# Mutating a minibinder against nuclear transport factor 2

The target is nuclear transport factor 2 from Agaricomycetes.

Target sequence: MADEIAKQFVQYYYATFDQNRASLAPLYRPNSALTWEKDQFKGHEAIVEKLTSLPSGVVHQVSTLDAQPSNETVASILVMVTGALVIDDNQPMQFSQTFHLLPDGGSYYIFNDIFRLNLG

Starting binder: MPEFFLSPEEREFRRRRRRLILRIAKRIAKEIVRLFIRALRSILRRSRREGFSGEEFQREIRRAVRKYENKLWVLRVIVERLLDQ

Structure prediction before any mutation:
Amino acid sequence: MADEIAKQFVQYYYATFDQNRASLAPLYRPNSALTWEKDQFKGHEAIVEKLTSLPSGVVHQVSTLDAQPSNETVASILVMVTGALVIDDNQPMQFSQTFHLLPDGGSYYIFNDIFRLNLG
Amino acid sequence: MPEFFLSPEEREFRRRRRRLILRIAKRIAKEIVRLFIRALRSILRRSRREGFSGEEFQREIRRAVRKYENKLWVLRVIVERLLDQ
Repeated sequence: MADEIAKQFVQYYYATFDQNRASLAPLYRPNSALTWEKDQFKGHEAIVEKLTSLPSGVVHQVSTLDAQPSNETVASILVMVTGALVIDDNQPMQFSQTFHLLPDGGSYYIFNDIFRLNLG
Repeated sequence: MPEFFLSPEEREFRRRRRRLILRIAKRIAKEIVRLFIRALRSILRRSRREGFSGEEFQREIRRAVRKYENKLWVLRVIVERLLDQ
């Protein structure tokens, strides 16, 4: 079920991001794309370089998670997350992130990743 | 309904808003740097008083650098988003 897959994916993604974000590399492919705020990155190497450039000491706190199939025949999943990004003792910043997950063998990879800080 | 491009008055408002945001941001960044320098001086004083090992000294410096780099990063992200509005 898309909801259960998305829940497990999001839990793994943020736990890994907050602990050792370089370990997220296997989730991205050469055809993956990331939009981080207004900047765009294509391919797993550029994407992981961007993620590892972000501040250390980050904690993601998930508030909401929604998921639904993104295709009638392919088992792809669109996942939307809202939550708070906490960096050290700074005030939490609200964020939204969308993952478009495509099946690959018995698992999933991130085809598209869109991240936004909700600063008003 | 607004036009597709800005009137002269709207352009001037955005220019003034941008200048104000940058002025406030520079003031906040200056305060963050000042606090960072104060933290470095505190580490040096404690190191001399308590006899820090080289590893202890480097660890304290790295912690301070990370803390104030993170504060500047947060400021930059907020400013960039405000300027895009």

All structures and binding outcomes here are computed, not measured.

## Round 1

Problem: What does R81W, in the binder's second helix, do to the starting design?

Solution: Predicted binding is improved, and the mutant becomes the incumbent, the best design so far. Arginine formed a salt bridge with target E37, hydrogen-bonded to the L117 backbone and touched L119, but sat near the like-charged R116. Tryptophan lies against target L119 and G120, so nonpolar contact without the repulsion probably outweighs the lost polar bonds. Meanwhile, binder R66 gains a salt bridge with target D88, and binder V77 loses its packing against target L117.

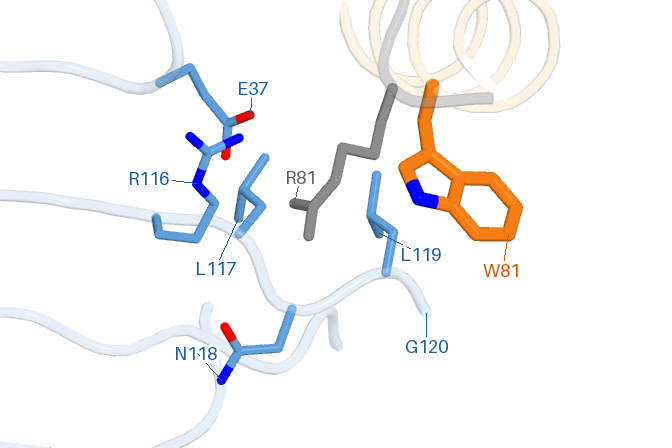
R81W beside target E37, R116, L117, L119 and G120, with the old side chain gray, the new one orange and the target blue. Throughout, dashed lines are the polar contacts of just the one model drawn; a bond that most other predictions lack is treated as absent in the text.

## Round 2

Problem: How does R66V, earlier in the same helix, compare with the incumbent?

Solution: Predicted binding is unchanged, so the incumbent stays. Valine gives up the salt bridge with target D88 and only grazes S56 and D88. That charge pair apparently adds little, as is common when water competes for both partners.

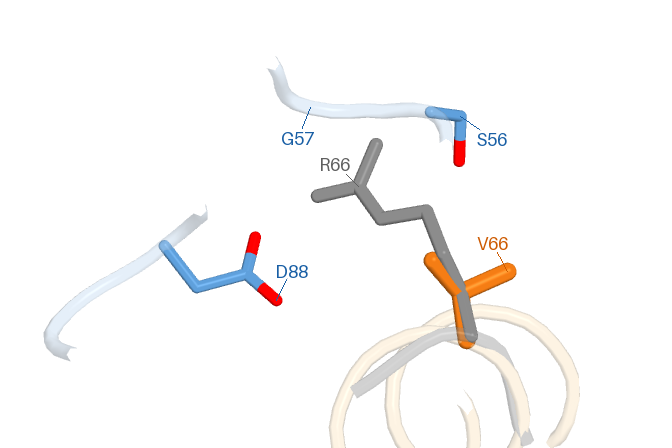
R66V with target S56, G57 and D88.

## Round 3

Problem: What follows from W81Y?

Solution: The design ranks about the same, and W81 is kept. Tyrosine covers target L119 and G120 just as tryptophan does, suggesting that either flat aromatic ring suits this loop.

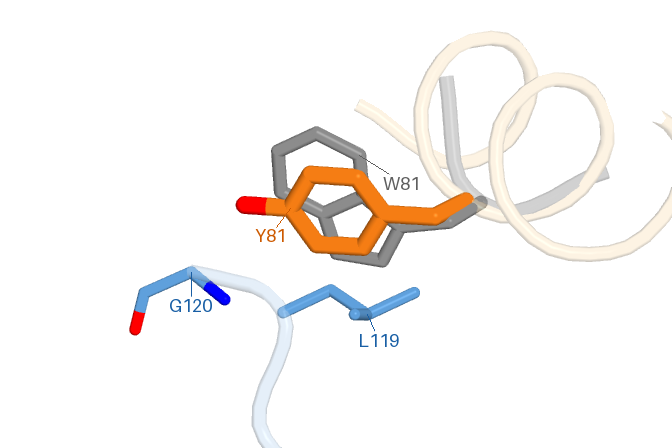
W81Y with target L119 and G120.

## Round 4

Problem: How does the double mutation R66M/K71I fare?

Solution: The modelled interaction gets much weaker, and both are dropped. Salt bridges from binder R66 to target D88 and binder K71 to target D89 give way to glancing contacts with target S56 and N90. Binder V74 also loses target N90. Since R66V is tolerated, suspicion falls on K71I or on removing both charges beside an acidic loop, but neither mutation is tested alone.

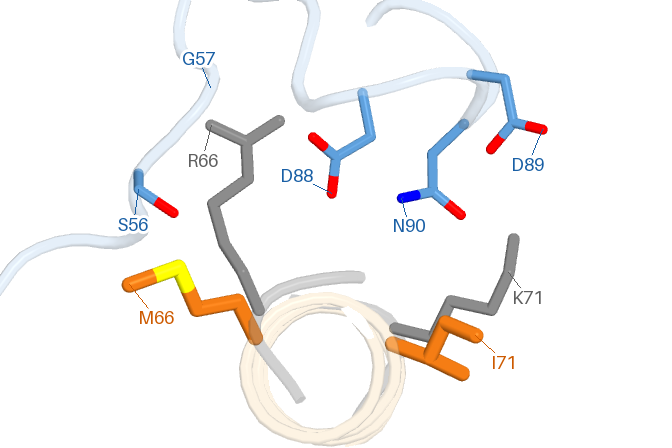
R66M/K71I with target S56, D88, D89 and N90.

## Round 5

Problem: What is the effect of N70I, also in the second helix?

Solution: Predicted binding is weaker, so N70 stays. Asparagine hydrogen-bonds to the target's S56 backbone and to D88 while nestling against I87 and D88. Isoleucine's side chain cannot hydrogen-bond and keeps only I87. Binder K71 and V74 lose target D89 and N90, respectively, and new contacts from binder R66 to target S56 and D88 evidently do not compensate.

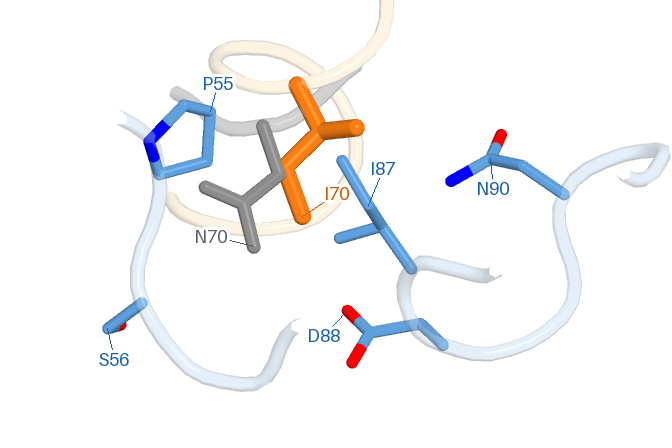
N70I with target S56, I87 and D88.

## Round 6

Problem: What does R16V do in the binder's first helix?

Solution: It is predicted to be harmless but brings no gain, and is not adopted. Neither side chain makes lasting contact with the target, which probably explains the indifference.

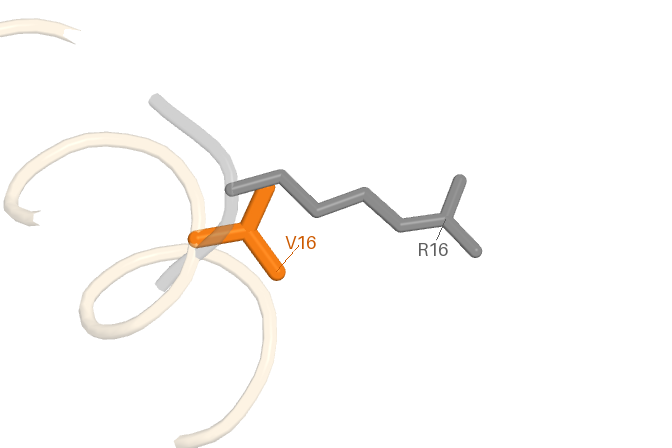
R16V, with no target residue near enough to draw.

## Round 7

Problem: How does N70W compare with the incumbent?

Solution: It ranks far worse and is discarded. The binder can no longer be placed reliably on the target, so no new contacts can be trusted. A bulky ring plausibly cannot fit where asparagine links target S56 and D88.

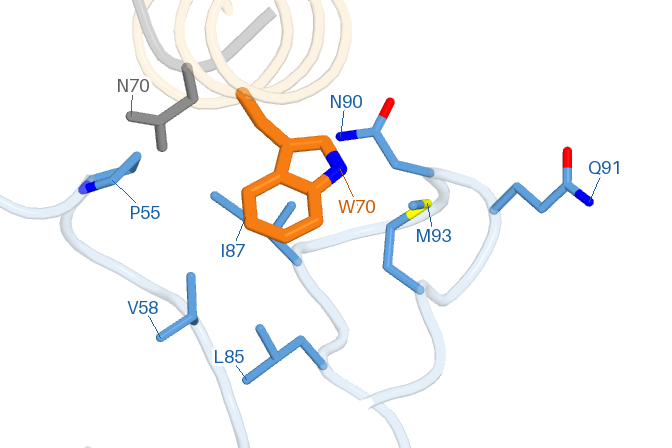
N70W with target P55, I87, N90 and M93.

## Round 8

Problem: What happens with N70R/D84E?

Solution: Predicted binding is greatly reduced, and the incumbent stands. Again the modelled placement is too uncertain to read. The pair replaces both the hydrogen-bonding N70 and D84, which forms a salt bridge with target K38 from the end of the second helix. Earlier results make N70R the likelier cause, though it is not isolated.

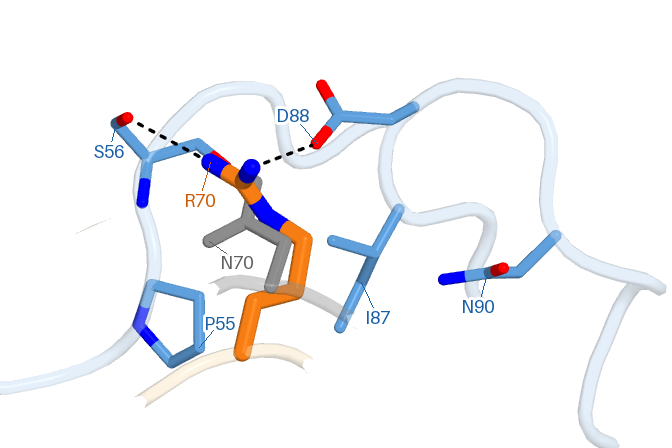
N70R with target S56, I87 and D88.

## Round 9

Problem: What comes of V74I, midway along the binding face of the second helix?

Solution: The modelled interaction gets stronger, giving a new incumbent with R81W/V74I. Valine touches target N90 and M93; isoleucine keeps both and also reaches I87. Its extra carbon probably fills a small hydrophobic gap. Binder K71 also gains a hydrogen bond to target N90.

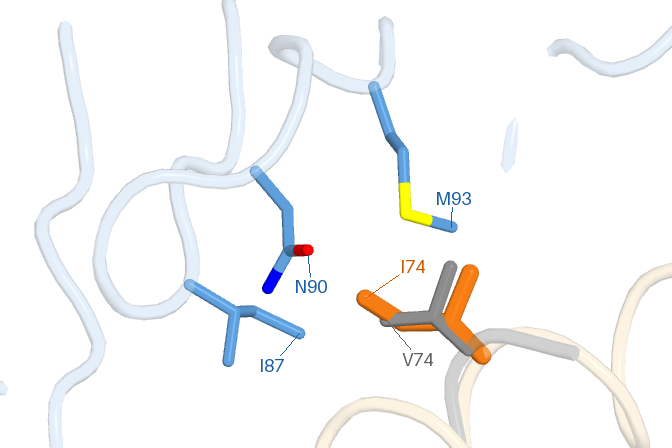
V74I with target I87, N90 and M93.

## Round 10

Problem: How does V77F, one turn further along, fare?

Solution: Predicted binding stays level, and V77 remains. Valine only brushes target L117 and L119, whereas phenylalanine presses against both, plus W36, E37 and M93. However, binder W73 loses target L54, and binder D84 no longer rests against target K38. These gains and losses may cancel.

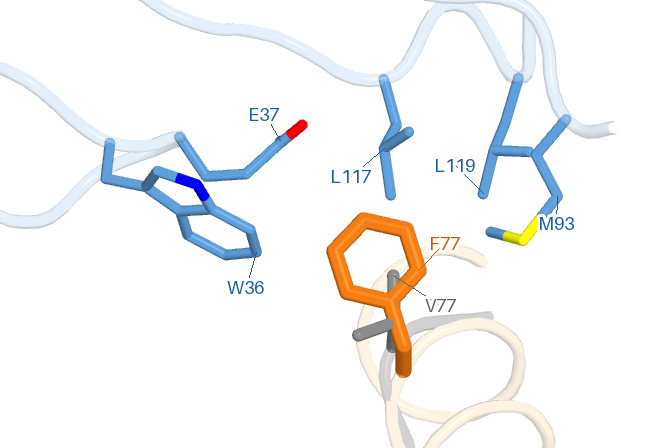
V77F with target W36, E37, M93, L117 and L119.

## Round 11

Problem: What does the pair W73Y/D84E do?

Solution: Predicted binding is much weaker, and the pair is rejected. Binder W73 spans a hydrophobic patch of target W36, L54, P55 and I87. The smaller tyrosine misses W36, and binder I74 loses target M93. Glutamate preserves aspartate's contacts with target K38, so W73Y looks more responsible, although that is an inference.

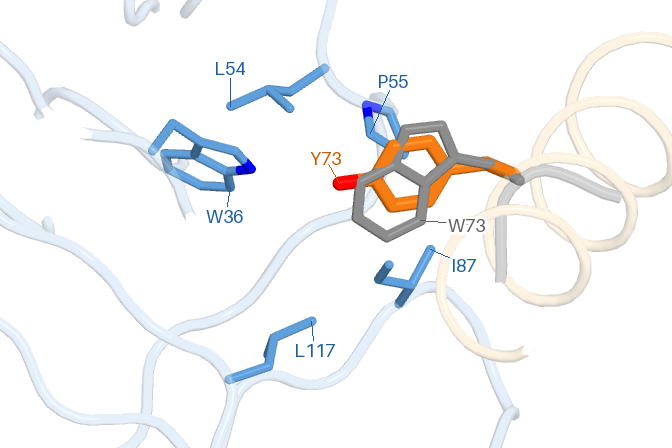
W73Y with target W36, L54, P55 and I87.

## Round 12

Problem: What is the result of I78D, in the second helix?

Solution: It is predicted to be harmful, so I78 is retained. Isoleucine lightly touches target L119, while aspartate skims M93. A charge probably sits poorly beside these nonpolar residues. Binder W73 and D84 also lose their packing against target L54 and K38, respectively.

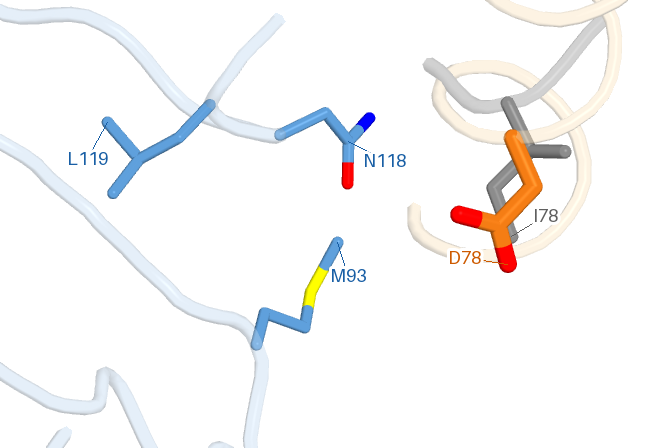
I78D with target M93, N118 and L119.

## Round 13

Problem: How does S42D, in the first helix, compare?

Solution: The design ranks no better or worse, and the incumbent holds. Neither serine nor aspartate engages the target steadily. Binder D84 loses its packing against target K38 here too, so that loss alone seems to matter little.

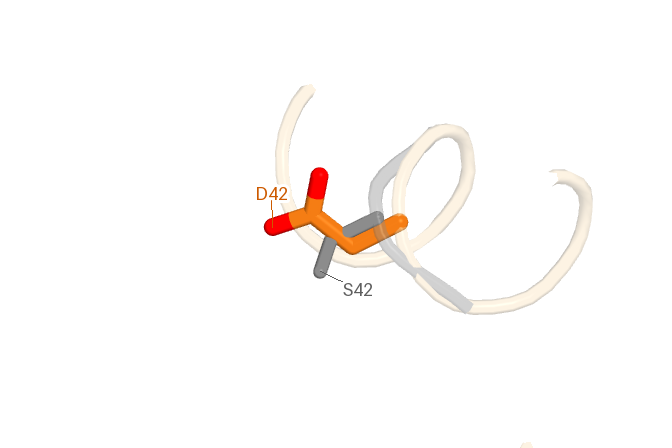
S42D, with no target residue close enough to show.

## Round 14

Problem: What does I78F do?

Solution: Predicted binding is unchanged, and the mutation is not carried forward. Phenylalanine turns a faint contact with target L119 into a firm one. Together with I78D, this suggests that the position prefers a nonpolar side chain but gains little from extra bulk.

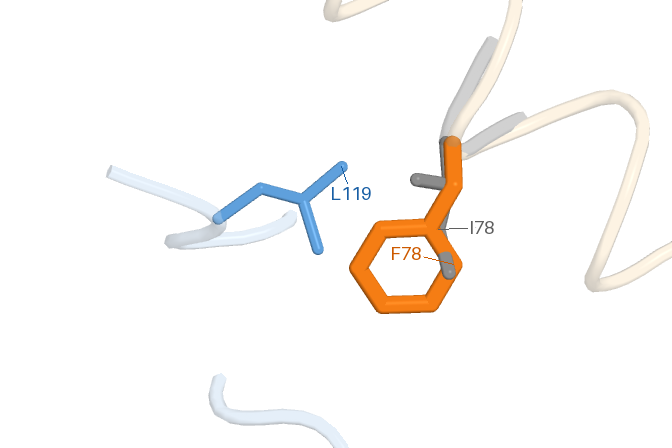
I78F with target L119.

## Round 15

Problem: How does K71H/W73F fare?

Solution: It ranks far worse, leaving the incumbent in place. Histidine loses lysine's hydrogen bond to target N90 and hardly reaches that residue. Phenylalanine keeps all of tryptophan's partners, target W36, L54, P55 and I87, and binder V77 gains target L117. The contacts do not fully explain so large a drop: the lost bond and charge, the smaller ring, or both could be responsible.

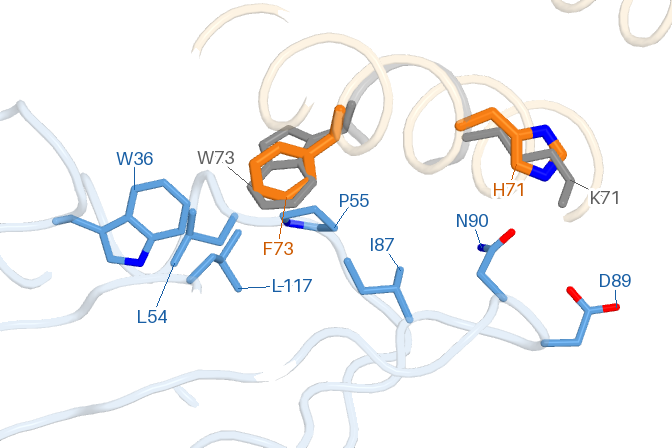
K71H/W73F with target W36, L54, P55, I87 and N90.

## Round 16

Problem: What follows from R66L?

Solution: The modelled interaction holds steady, and R66 stays. In this incumbent, arginine leans on target S56; leucine makes only slight contact with S56 and D88. As with R66V, the position appears tolerant.

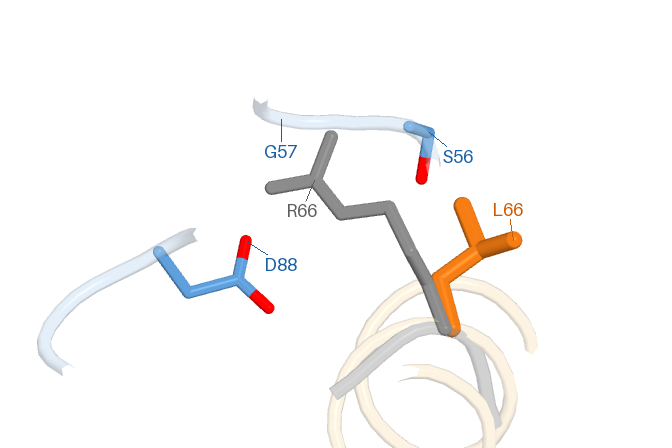
R66L with target S56, G57 and D88.

## Round 17

Problem: What does K67R/D84E, at opposite ends of the binding face, do?

Solution: Predicted binding is stronger, and both mutations join the incumbent. Lysine scarcely meets target D88, whereas arginine lies against it and forms a salt bridge with D89. Its broad charged group may suit this acidic loop. Glutamate keeps the packing and salt bridge with target K38. The new contacts point to K67R, but credit cannot be divided without single mutants.

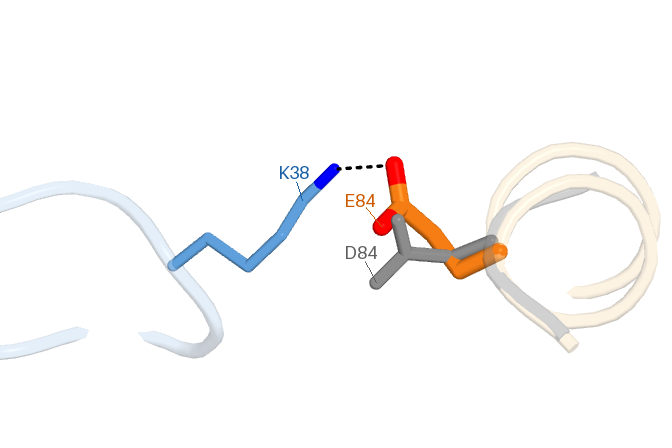
D84E with target K38.

## Round 18

Problem: What happens with I74V/R76K?

Solution: Predicted binding is reduced, and neither mutation is kept. Valine retains target N90 and M93 but lets go of I87, the likely cost. Binder position 76 has no lasting target contact with either side chain. A salt bridge returns between binder K71 and target D89 without rescuing the design.

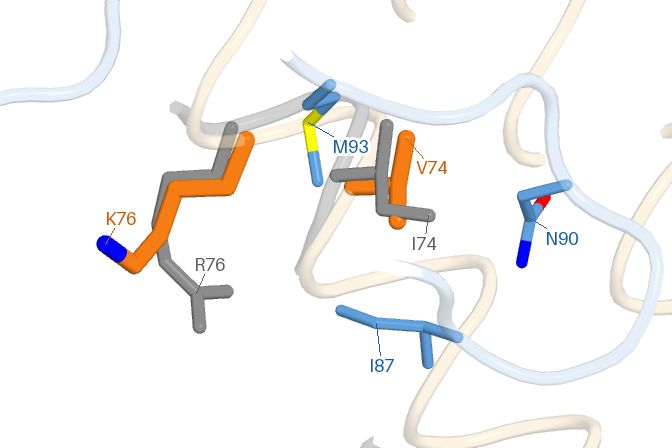
I74V/R76K with target I87, N90 and M93.

## Round 19

Problem: How does I74V fare alone?

Solution: It ranks worse, so I74 stays. Again, contact with target I87 disappears while binder K71 pairs with target D89. The valine is enough to cause a decline without R76K, supporting the reading that isoleucine's extra reach matters.

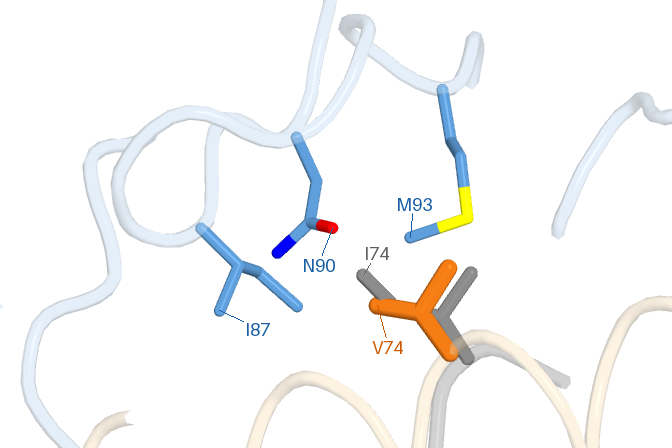
I74V with target I87, N90 and M93.

## The resulting design

The best design, from round 17, carries K67R/V74I/R81W/D84E. Its predicted binding is far stronger than that of the starting binder, and its interface is modelled with confidence.

Final binder: MPEFFLSPEEREFRRRRRRLILRIAKRIAKEIVRLFIRALRSILRRSRREGFSGEEFQREIRRAVRRYENKLWILRVIVEWLLEQ

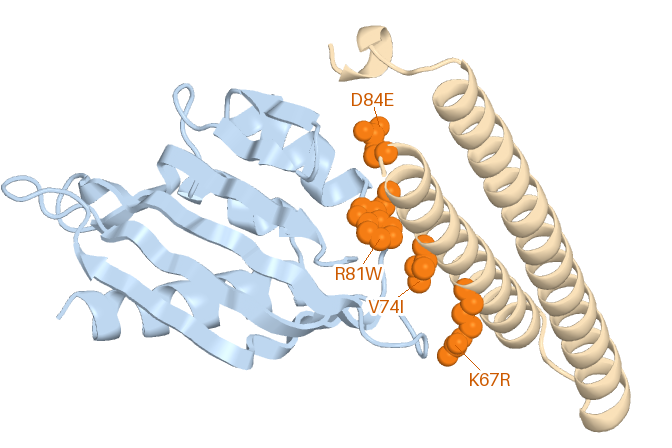
The final complex, with the target pale blue, the binder pale orange and side chains that differ from the start as orange spheres.

## What this target wants

The predictions favor one helical face with a hydrophobic center and polar flanks. Binder W73 covers target W36, L54, P55 and I87, while isoleucine at 74 reaches target I87, N90 and M93 and outperforms valine. Position 81 favors tryptophan or tyrosine against target L119 and G120.

Binder N70 supplies a compact hydrogen-bonding side chain between target S56 and D88. Nearby, binder R67 and K71 offer positive, polar groups to the target's D88–N90 loop, and an acid at binder 84 pairs with target K38.

The predictions argue against bulky or nonpolar replacements at binder 70, aspartate at 78 and arginine at 81. Shrinking W73 or replacing K71 also looks risky, though each is tested only alongside another mutation. Binder positions 16, 42 and 66 tolerate the single changes tried, and phenylalanine at 77 or 78 adds contact without improving predicted binding.